Substitutions in a minibinder against a Peptidase M15C domain-containing protein

The target is a Peptidase M15C domain-containing protein.

Target sequence: MINSRNISDLHIKVQPLCEKFLDECKKSGIDILITSTYRDIEIQNALYAQGRTTPGHIVTNARGGQSFHQYHVAFDTVPVICGKPVWDDMQVWLSIGHIGKSCGLEWAGDWKSFPEKPHFQFTGGLSLRDFQAGKTLPE

Starting binder sequence: QRNPSGLTPAEQERNRRLLRLYDAAFKREERRYNKYFARAMRGDREGMQLARIISFILMEIAILMQQVRAAQ

Here is the predicted structure of the unmutated complex.
């Protein structure tokens, strides 16, 4: 059961985009705390089961296989300014979203139905179904 | 049930304390979620966006709790 916070667990094509993103945010006075990179199917299913078949509150609607994190192409963030998390400031989220896109990342803050401002990814144009079918980013 | 884990009674008690602290933090953030969601129900778009960000904090606390449970 794995939740990684290591950039080295991102796909080799995604790692340099993430590193560039962190560097550009730091140049703008924003440190980024990476809270998740790779998540395996087991921890995703355990998170899904919470509030359904195990005790606790519902925290996700994604089963195992339904998270981009399982395919090494996504990471979650918390912006940190002057040593403090700054997650209630929409301008900070918009700023890091813009920086991430300028680095070639996809920002889930732009998703129409269920925006996820902490979530960044690089899919290379592959869908979630493509990854579920065993497709991978080209090396 | 992590029999080969070899957790001492002190380590087991520390883990129970961690789970209680994480549950308390979860409940505090859930109250913040409800506050922003109430703003969203009044038509405040920023309230909805903030509620969704707090949902990620709730998921991060849940991940921490799962990691403590898996170590027992």
């Amino acid at each position: 059961m794995i939740n990684s916070r290591n950039i080295s667990d991102l796909h080799i094509k995604v790692q340099p985009l993430c590193e560039k993103f962190l560097d550009e945010c730091k140049k703008s006075g924003i440190d980024i705390l990476i809270t998740s990179t790779y998540r395996d199917i087991e921890i995703q299913n355990a998170l899904y089961a919470q509030g359904r078949t195990t005790p606790g509150h519902i925290v996700t609607n994604a089963r195992g296989g339904q998270s981009f994190h399982q395919y090494h192409v996504a990471f979650d963030t918390v912006p940190v300014i002057c040593g403090k998390p700054v997650w209630d400031d929409m301008q900070v989220w918009l700023s890091i979203g813009h920086i991430g896109k300028s680095c070639g990342l996809e920002w889930a803050g732009d998703w129409k139905s269920f925006p996820e401002k902490p979530h960044f990814q690089f899919t290379g144009g592959l869908s979630l179904r493509d990854f579920q079918a065993g497709k991978t980013l080209p090396e | 049930q992590r029999n080969p884990s070899g957790l001492t009674p002190a380590e087991q008690e520390r883990n129970r304390r961690l789970l209680r602290l994480y549950d308390a933090a979860f409940k505090r953030e859930e109250r913040r979620y409800n506050k922003y969601f109430a703003r969203a129900m009044r038509g405040d778009r920023e309230g909805m966006q903030l509620a969704r960000i707090i949902s990620f904090i709730l998921m991060e606390i849940a991940i921490l709790m799962q990691q403590v449970r898996a170590a027992q």

All structures and effects on binding are computed, not measured, and reflect how a structure prediction model rates the interface.

Q: What does p.Tyr36Gln, in the binder's first helix, do to the starting design?

A: The variant is far inferior by the score. Tyr36 hydrogen-bonds to target Asp88, whereas with glutamine the binder cannot be placed reliably. The shorter side chain may fall short of that partner.

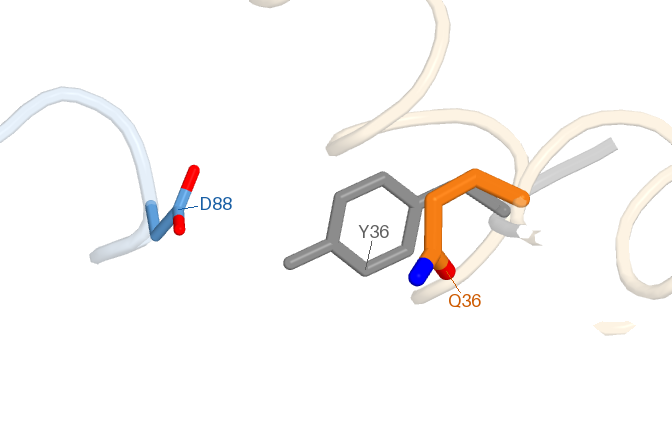
p.Tyr36Gln overlaid on the parent's pose near target Asp88, with the old side chain gray, the new one orange and target residues blue. Only one of the repeated predictions is pictured each time, with dashes for its possible hydrogen bonds; the discussion ignores those that don't recur across predictions.

Q: How does p.Leu50Asn, in the second helix, fare?

A: It is inferior by the score. Leu50 rests against target Asp88 and Met90, and the variant has no dependable pose. A small polar amide is probably a poor neighbor for methionine.

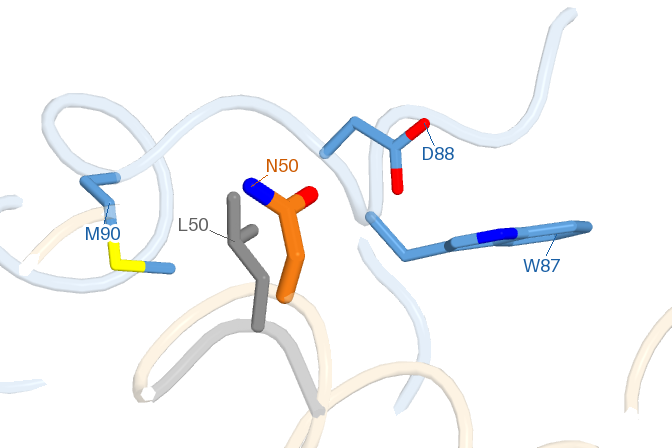
p.Leu50Asn overlaid on the parent's pose, with target Trp87, Asp88 and Met90.

Q: What follows from p.Ala62Leu?

A: By the score, it is inferior to the parent sequence. Ala62 lies against target Val59, and leucine leaves the binding mode uncertain, perhaps because there is little room here.

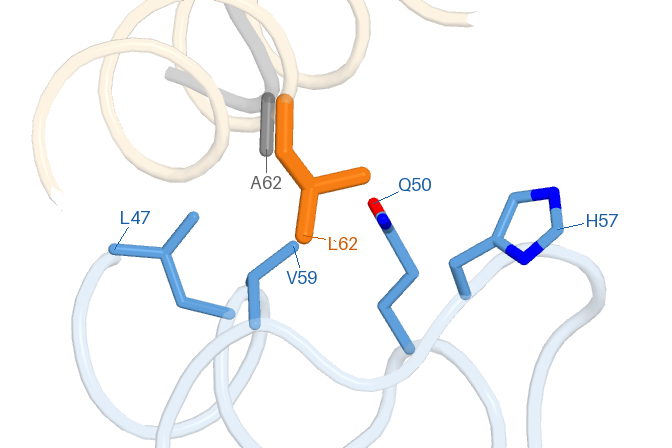
p.Ala62Leu overlaid on the parent's pose, with target Leu47, Gln50, His57 and Val59.

Q: How does p.Met59Tyr + p.Gln66Tyr compare?

A: The pair is inferior by the score. Binder Met59 contacts target Val59, while Gln66 only grazes target Ala46 and Gln50. With both tyrosines, no convincing complex emerges. Their bulk may be responsible, but neither can be singled out.

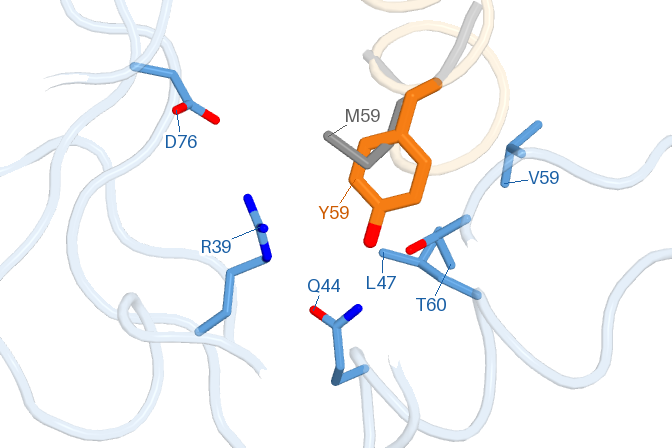
p.Met59Tyr overlaid on the parent's pose, with target Arg39, Leu47, Val59 and Asp76.

Q: What is the effect of p.Phe56Asn?

A: The result is inferior by the score. The Phe56 ring lies against target Asp76, Glu116 and Pro118. The variant's placement is unresolved, and asparagine plausibly offers too little surface to replace the ring.

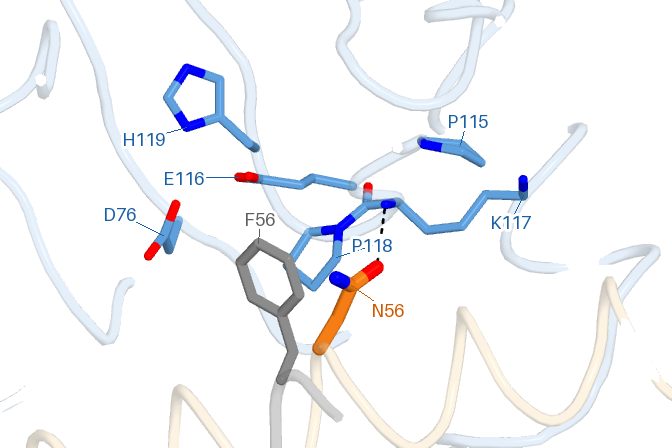
p.Phe56Asn near target Asp76, Glu116 and Pro118.

Q: And p.Phe56Ile + p.Gln66Met?

A: This variant is also inferior by the score, and its contacts cannot be assigned. Isoleucine keeps position 56 hydrophobic but may miss the flat packing against target Pro118, though the second substitution clouds that reading.

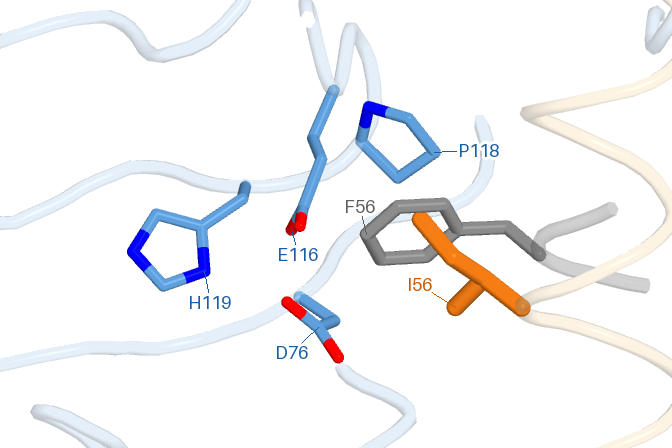
p.Phe56Ile near target Asp76, Glu116, Pro118 and His119.

Q: Where does p.Phe56Lys + p.Met59Val stand?

A: The score marks it inferior. Lysine could in principle pair with target Asp76 or Glu116, but no trustworthy pose supports this. Losing the ring, shortening the side chain that meets target Val59, or both could be to blame.

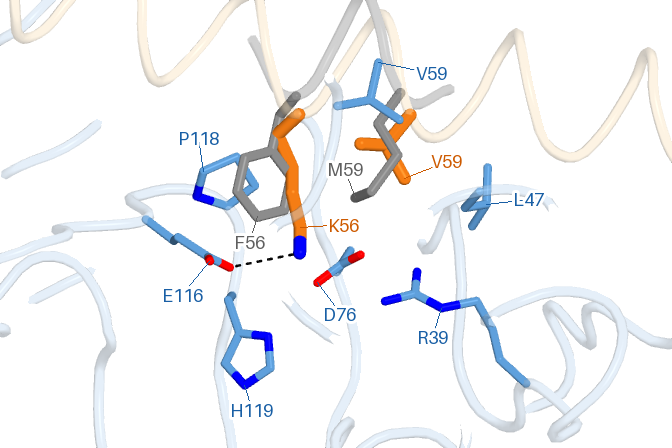
p.Phe56Lys + p.Met59Val near target Leu47, Val59, Asp76, Glu116 and Pro118.

Q: What happens with p.Phe56Tyr?

A: It is about level with the parent sequence by the score. Tyrosine retains the packing against target Asp76, Glu116 and Pro118 and adds a hydrogen bond to Glu116. That bond may merely repay the cost of removing water from the hydroxyl. Phe56 stays.

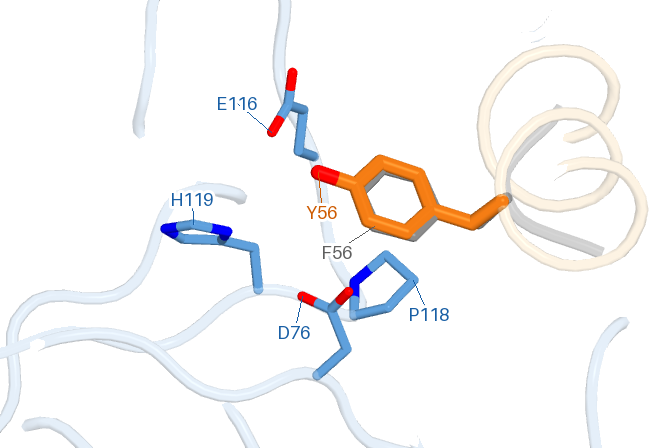
p.Phe56Tyr near target Asp76, Glu116, Pro118 and His119.

Q: How does p.Ile63Val turn out?

A: Valine is inferior by the score. Ile63 nestles among target Asn3, Arg39, Ile43 and Leu47, while the variant finds no well-defined position. A side chain one carbon smaller may underfill this site.

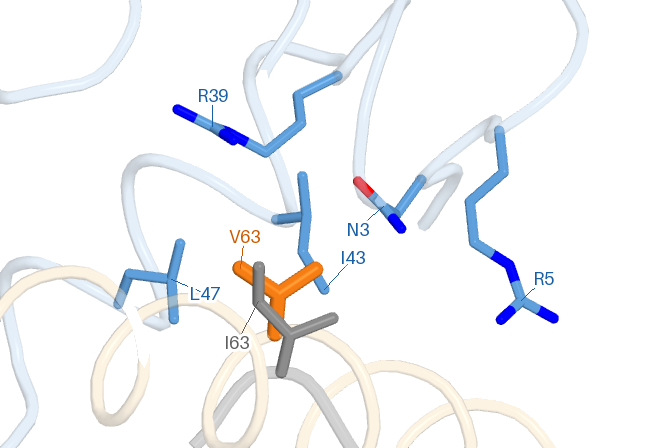
p.Ile63Val near target Asn3, Arg39, Ile43 and Leu47.

Q: What does p.Gln66Ile + p.Gln67Glu do?

A: It is far superior by the score. The glutamines only brush the target, Gln66 at Ala46 and Gln50, and Gln67 at Asn3 and Arg5. Now Ile66 sits against the hydrophobic target residues Met1, Ile43, Ala46 and Leu47, and Glu67 forms a salt bridge with target Arg5. Either or both may account for the gain, and both enter the parent sequence.

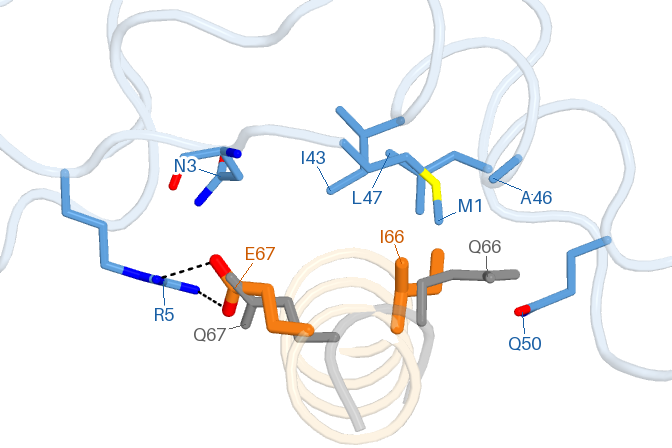
p.Gln66Ile + p.Gln67Glu near target Met1, Arg5, Ile43, Ala46 and Leu47.

Q: How does p.Ile66Tyr compare with this new parent sequence?

A: By the score it is far inferior. The isoleucine's fit against target Met1, Ile43, Ala46 and Leu47 gives way to an uncertain pose. This patch probably suits an aliphatic side chain better than a large ring with a polar tip.

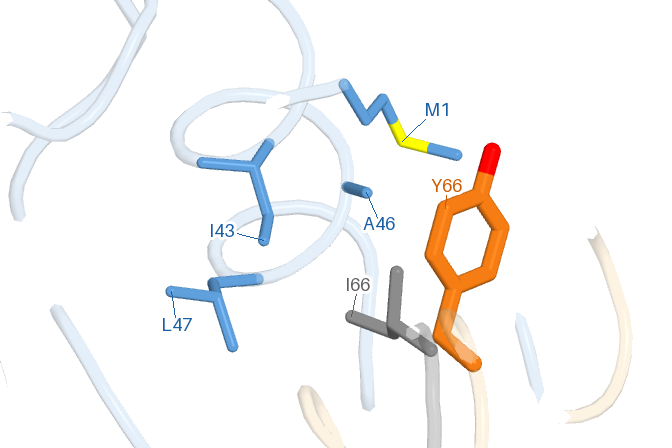
p.Ile66Tyr overlaid on the parent's pose, with target Met1, Ile43, Ala46 and Leu47.

Q: What comes of p.Arg32Met + p.Glu67Gln?

A: The combination is inferior by the score. The salt bridges from Arg32 to target Asp88 and from Glu67 to target Arg5 both disappear. Met32 has no consistent partner, and Gln67 leans on target Ile43. Charge pairing seems useful, although the cost cannot be divided between the sites.

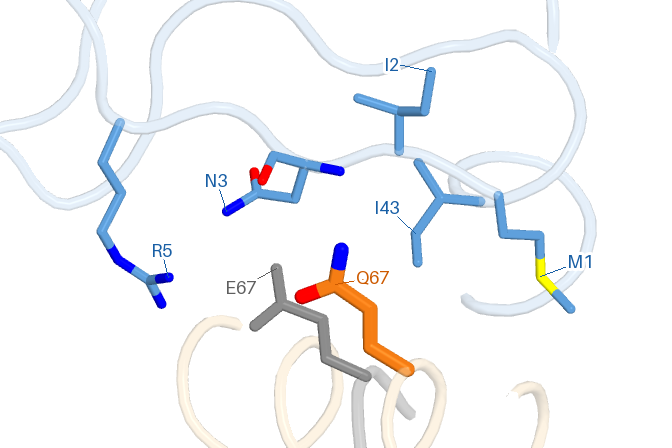
p.Glu67Gln near target Asn3, Arg5 and Ile43.

Q: How does p.Phe56His fare?

A: Histidine is superior by the score and is carried forward. It keeps the contacts with target Asp76 and Pro118 but not Glu116, and binder Ile53 loses touch with target Lys117. A smaller, polar aromatic ring may suit these acidic surroundings, but the contacts alone do not explain the gain.

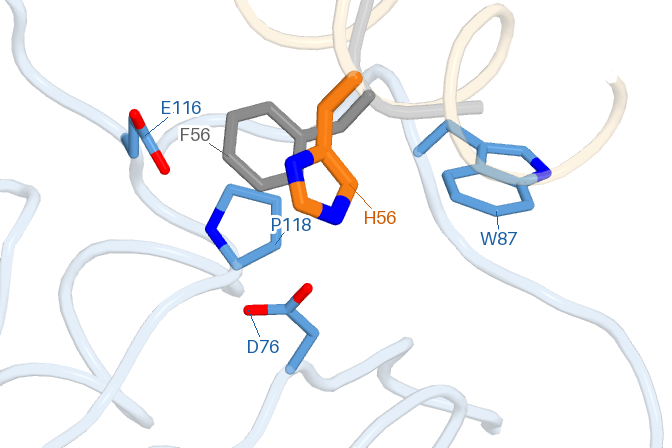
p.Phe56His near target Asp76, Trp87, Glu116 and Pro118.

Q: What is the effect of p.Leu50Ile?

A: The variant is superior by the score and becomes the parent sequence. Ile50 only skims target Asp88 and Met90, where leucine rested against them. Meanwhile binder Ile53 gains target Lys117 and Pro118 and gives up Met90, so the benefit may come indirectly from how this neighbor settles.

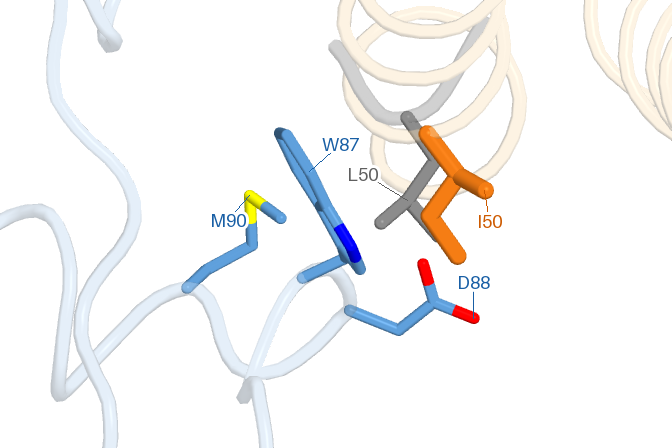
p.Leu50Ile near target Trp87, Asp88 and Met90.

Q: What happens with p.Ile53Arg?

A: The score rates it far inferior. Ile53 is tucked among target Trp87, Trp93, Lys117 and Pro118, and arginine yields no reliable arrangement. A long, positive side chain is probably ill suited to a largely nonpolar site bordered by lysine.

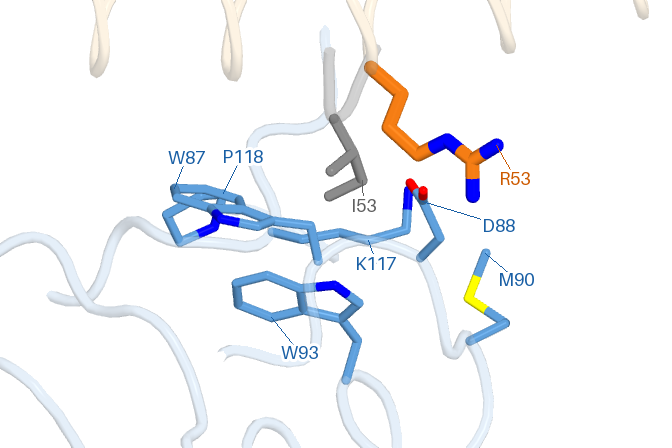
p.Ile53Arg near target Trp87, Trp93, Lys117 and Pro118.

Q: Where does p.Ile63Asn stand?

A: It is far inferior by the score. In this parent, Ile63 contacts target Asn3 and Leu47, and asparagine still meets Leu47 while hydrogen-bonding to Asn3. Elsewhere, however, Ile53 loses target Pro118, His56 loses target Trp87, and Glu60 loses its hydrogen bond to target Thr35, although His56 gains one to target Asp76. As the valine variant also suggests, isoleucine's full hydrophobic bulk may help seat the helix.

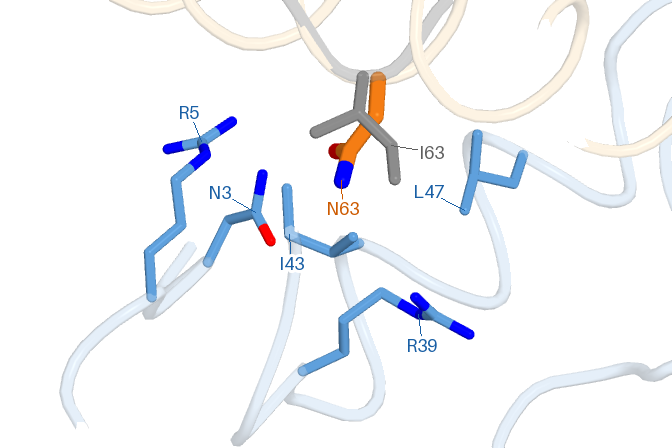
p.Ile63Asn near target Asn3, Arg39, Ile43 and Leu47.

Q: What does p.Met59Glu do?

A: Glutamate proves far inferior by the score. It keeps methionine's contacts with target Leu47 and Val59 and adds a salt bridge to target Arg39. Binder Ile53 trades target Pro118 for Met90, and His56 loses target Trp87. Placing a charge against nonpolar residues likely costs more than the bridge returns.

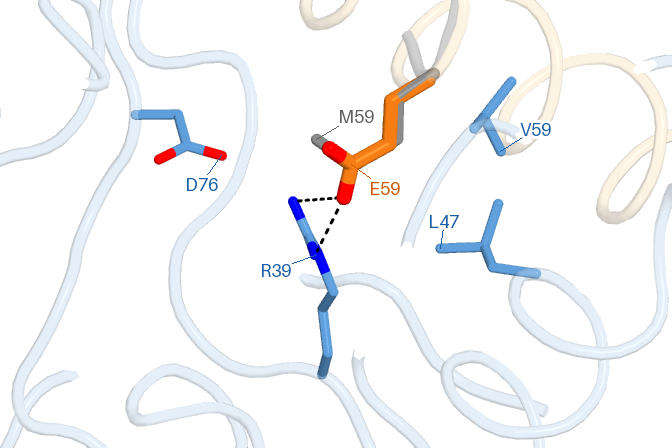
p.Met59Glu near target Arg39, Leu47, Val59 and Asp76.

Q: How does p.His56Asn + p.Ala62Gly compare?

A: By the score, the pair is far inferior. His56 touches target Asp76, Trp87 and Pro118, whereas Asn56 keeps only Pro118. Ala62 lightly meets target Leu47, Gln50 and Val59, and Gly62 just grazes Gln50. The loss of the ring echoes p.Phe56Asn, but glycine may also loosen the helix.

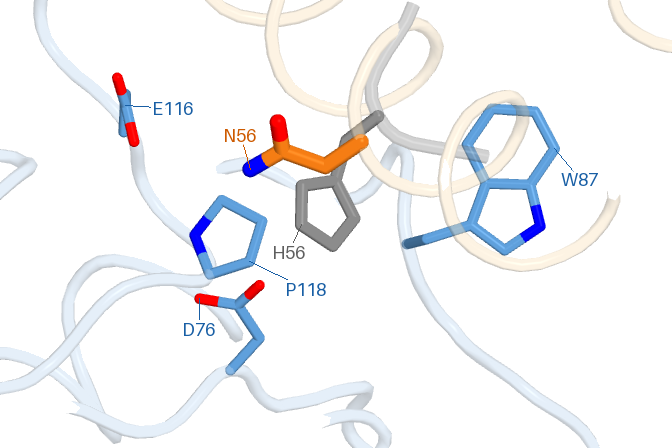
p.His56Asn near target Asp76, Trp87, Glu116 and Pro118.

The best design overall carries p.Leu50Ile + p.Phe56His + p.Gln66Ile + p.Gln67Glu. It is far superior to the start by the score, and its interface is predicted with confidence.

Final binder sequence: QRNPSGLTPAEQERNRRLLRLYDAAFKREERRYNKYFARAMRGDREGMQIARIISHILMEIAILMIEVRAAQ

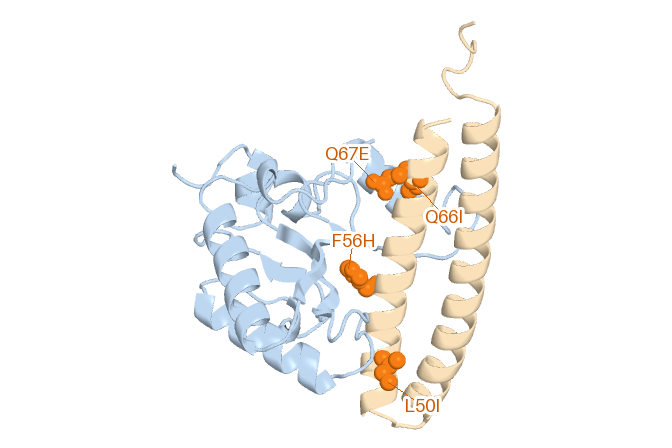
The final complex, with the target pale blue, the binder pale orange and side chains that differ from the start as orange spheres.

For this target, the predictions favor a binder whose second helix presents a mostly hydrophobic face: Ile53 and Ile57 against target Trp87, Met59 against target Leu47 and Val59, and Ile63 and Ile66 around target Leu47. They prefer an aromatic ring at binder position 56, with histidine the best tried, as well as isoleucine at 50 and a small alanine at 62.

The favored design also pairs binder Arg32 with target Asp88 and Glu67 with target Arg5. Binder Glu60 hydrogen-bonds to target Thr35, and binder Phe26 and Glu30 meet target His57, though these positions are not varied. Tyr36 appears worth keeping, even though it is not among the final design's contacts.

The predictions disfavor arginine at 53, glutamate at 59, asparagine at 50, 56 or 63, valine at 63, and the added bulk of leucine at 62 or tyrosine at 66. An extra hydrogen bond or salt bridge does not by itself improve predicted binding, particularly where it replaces a well-fitted hydrophobic side chain.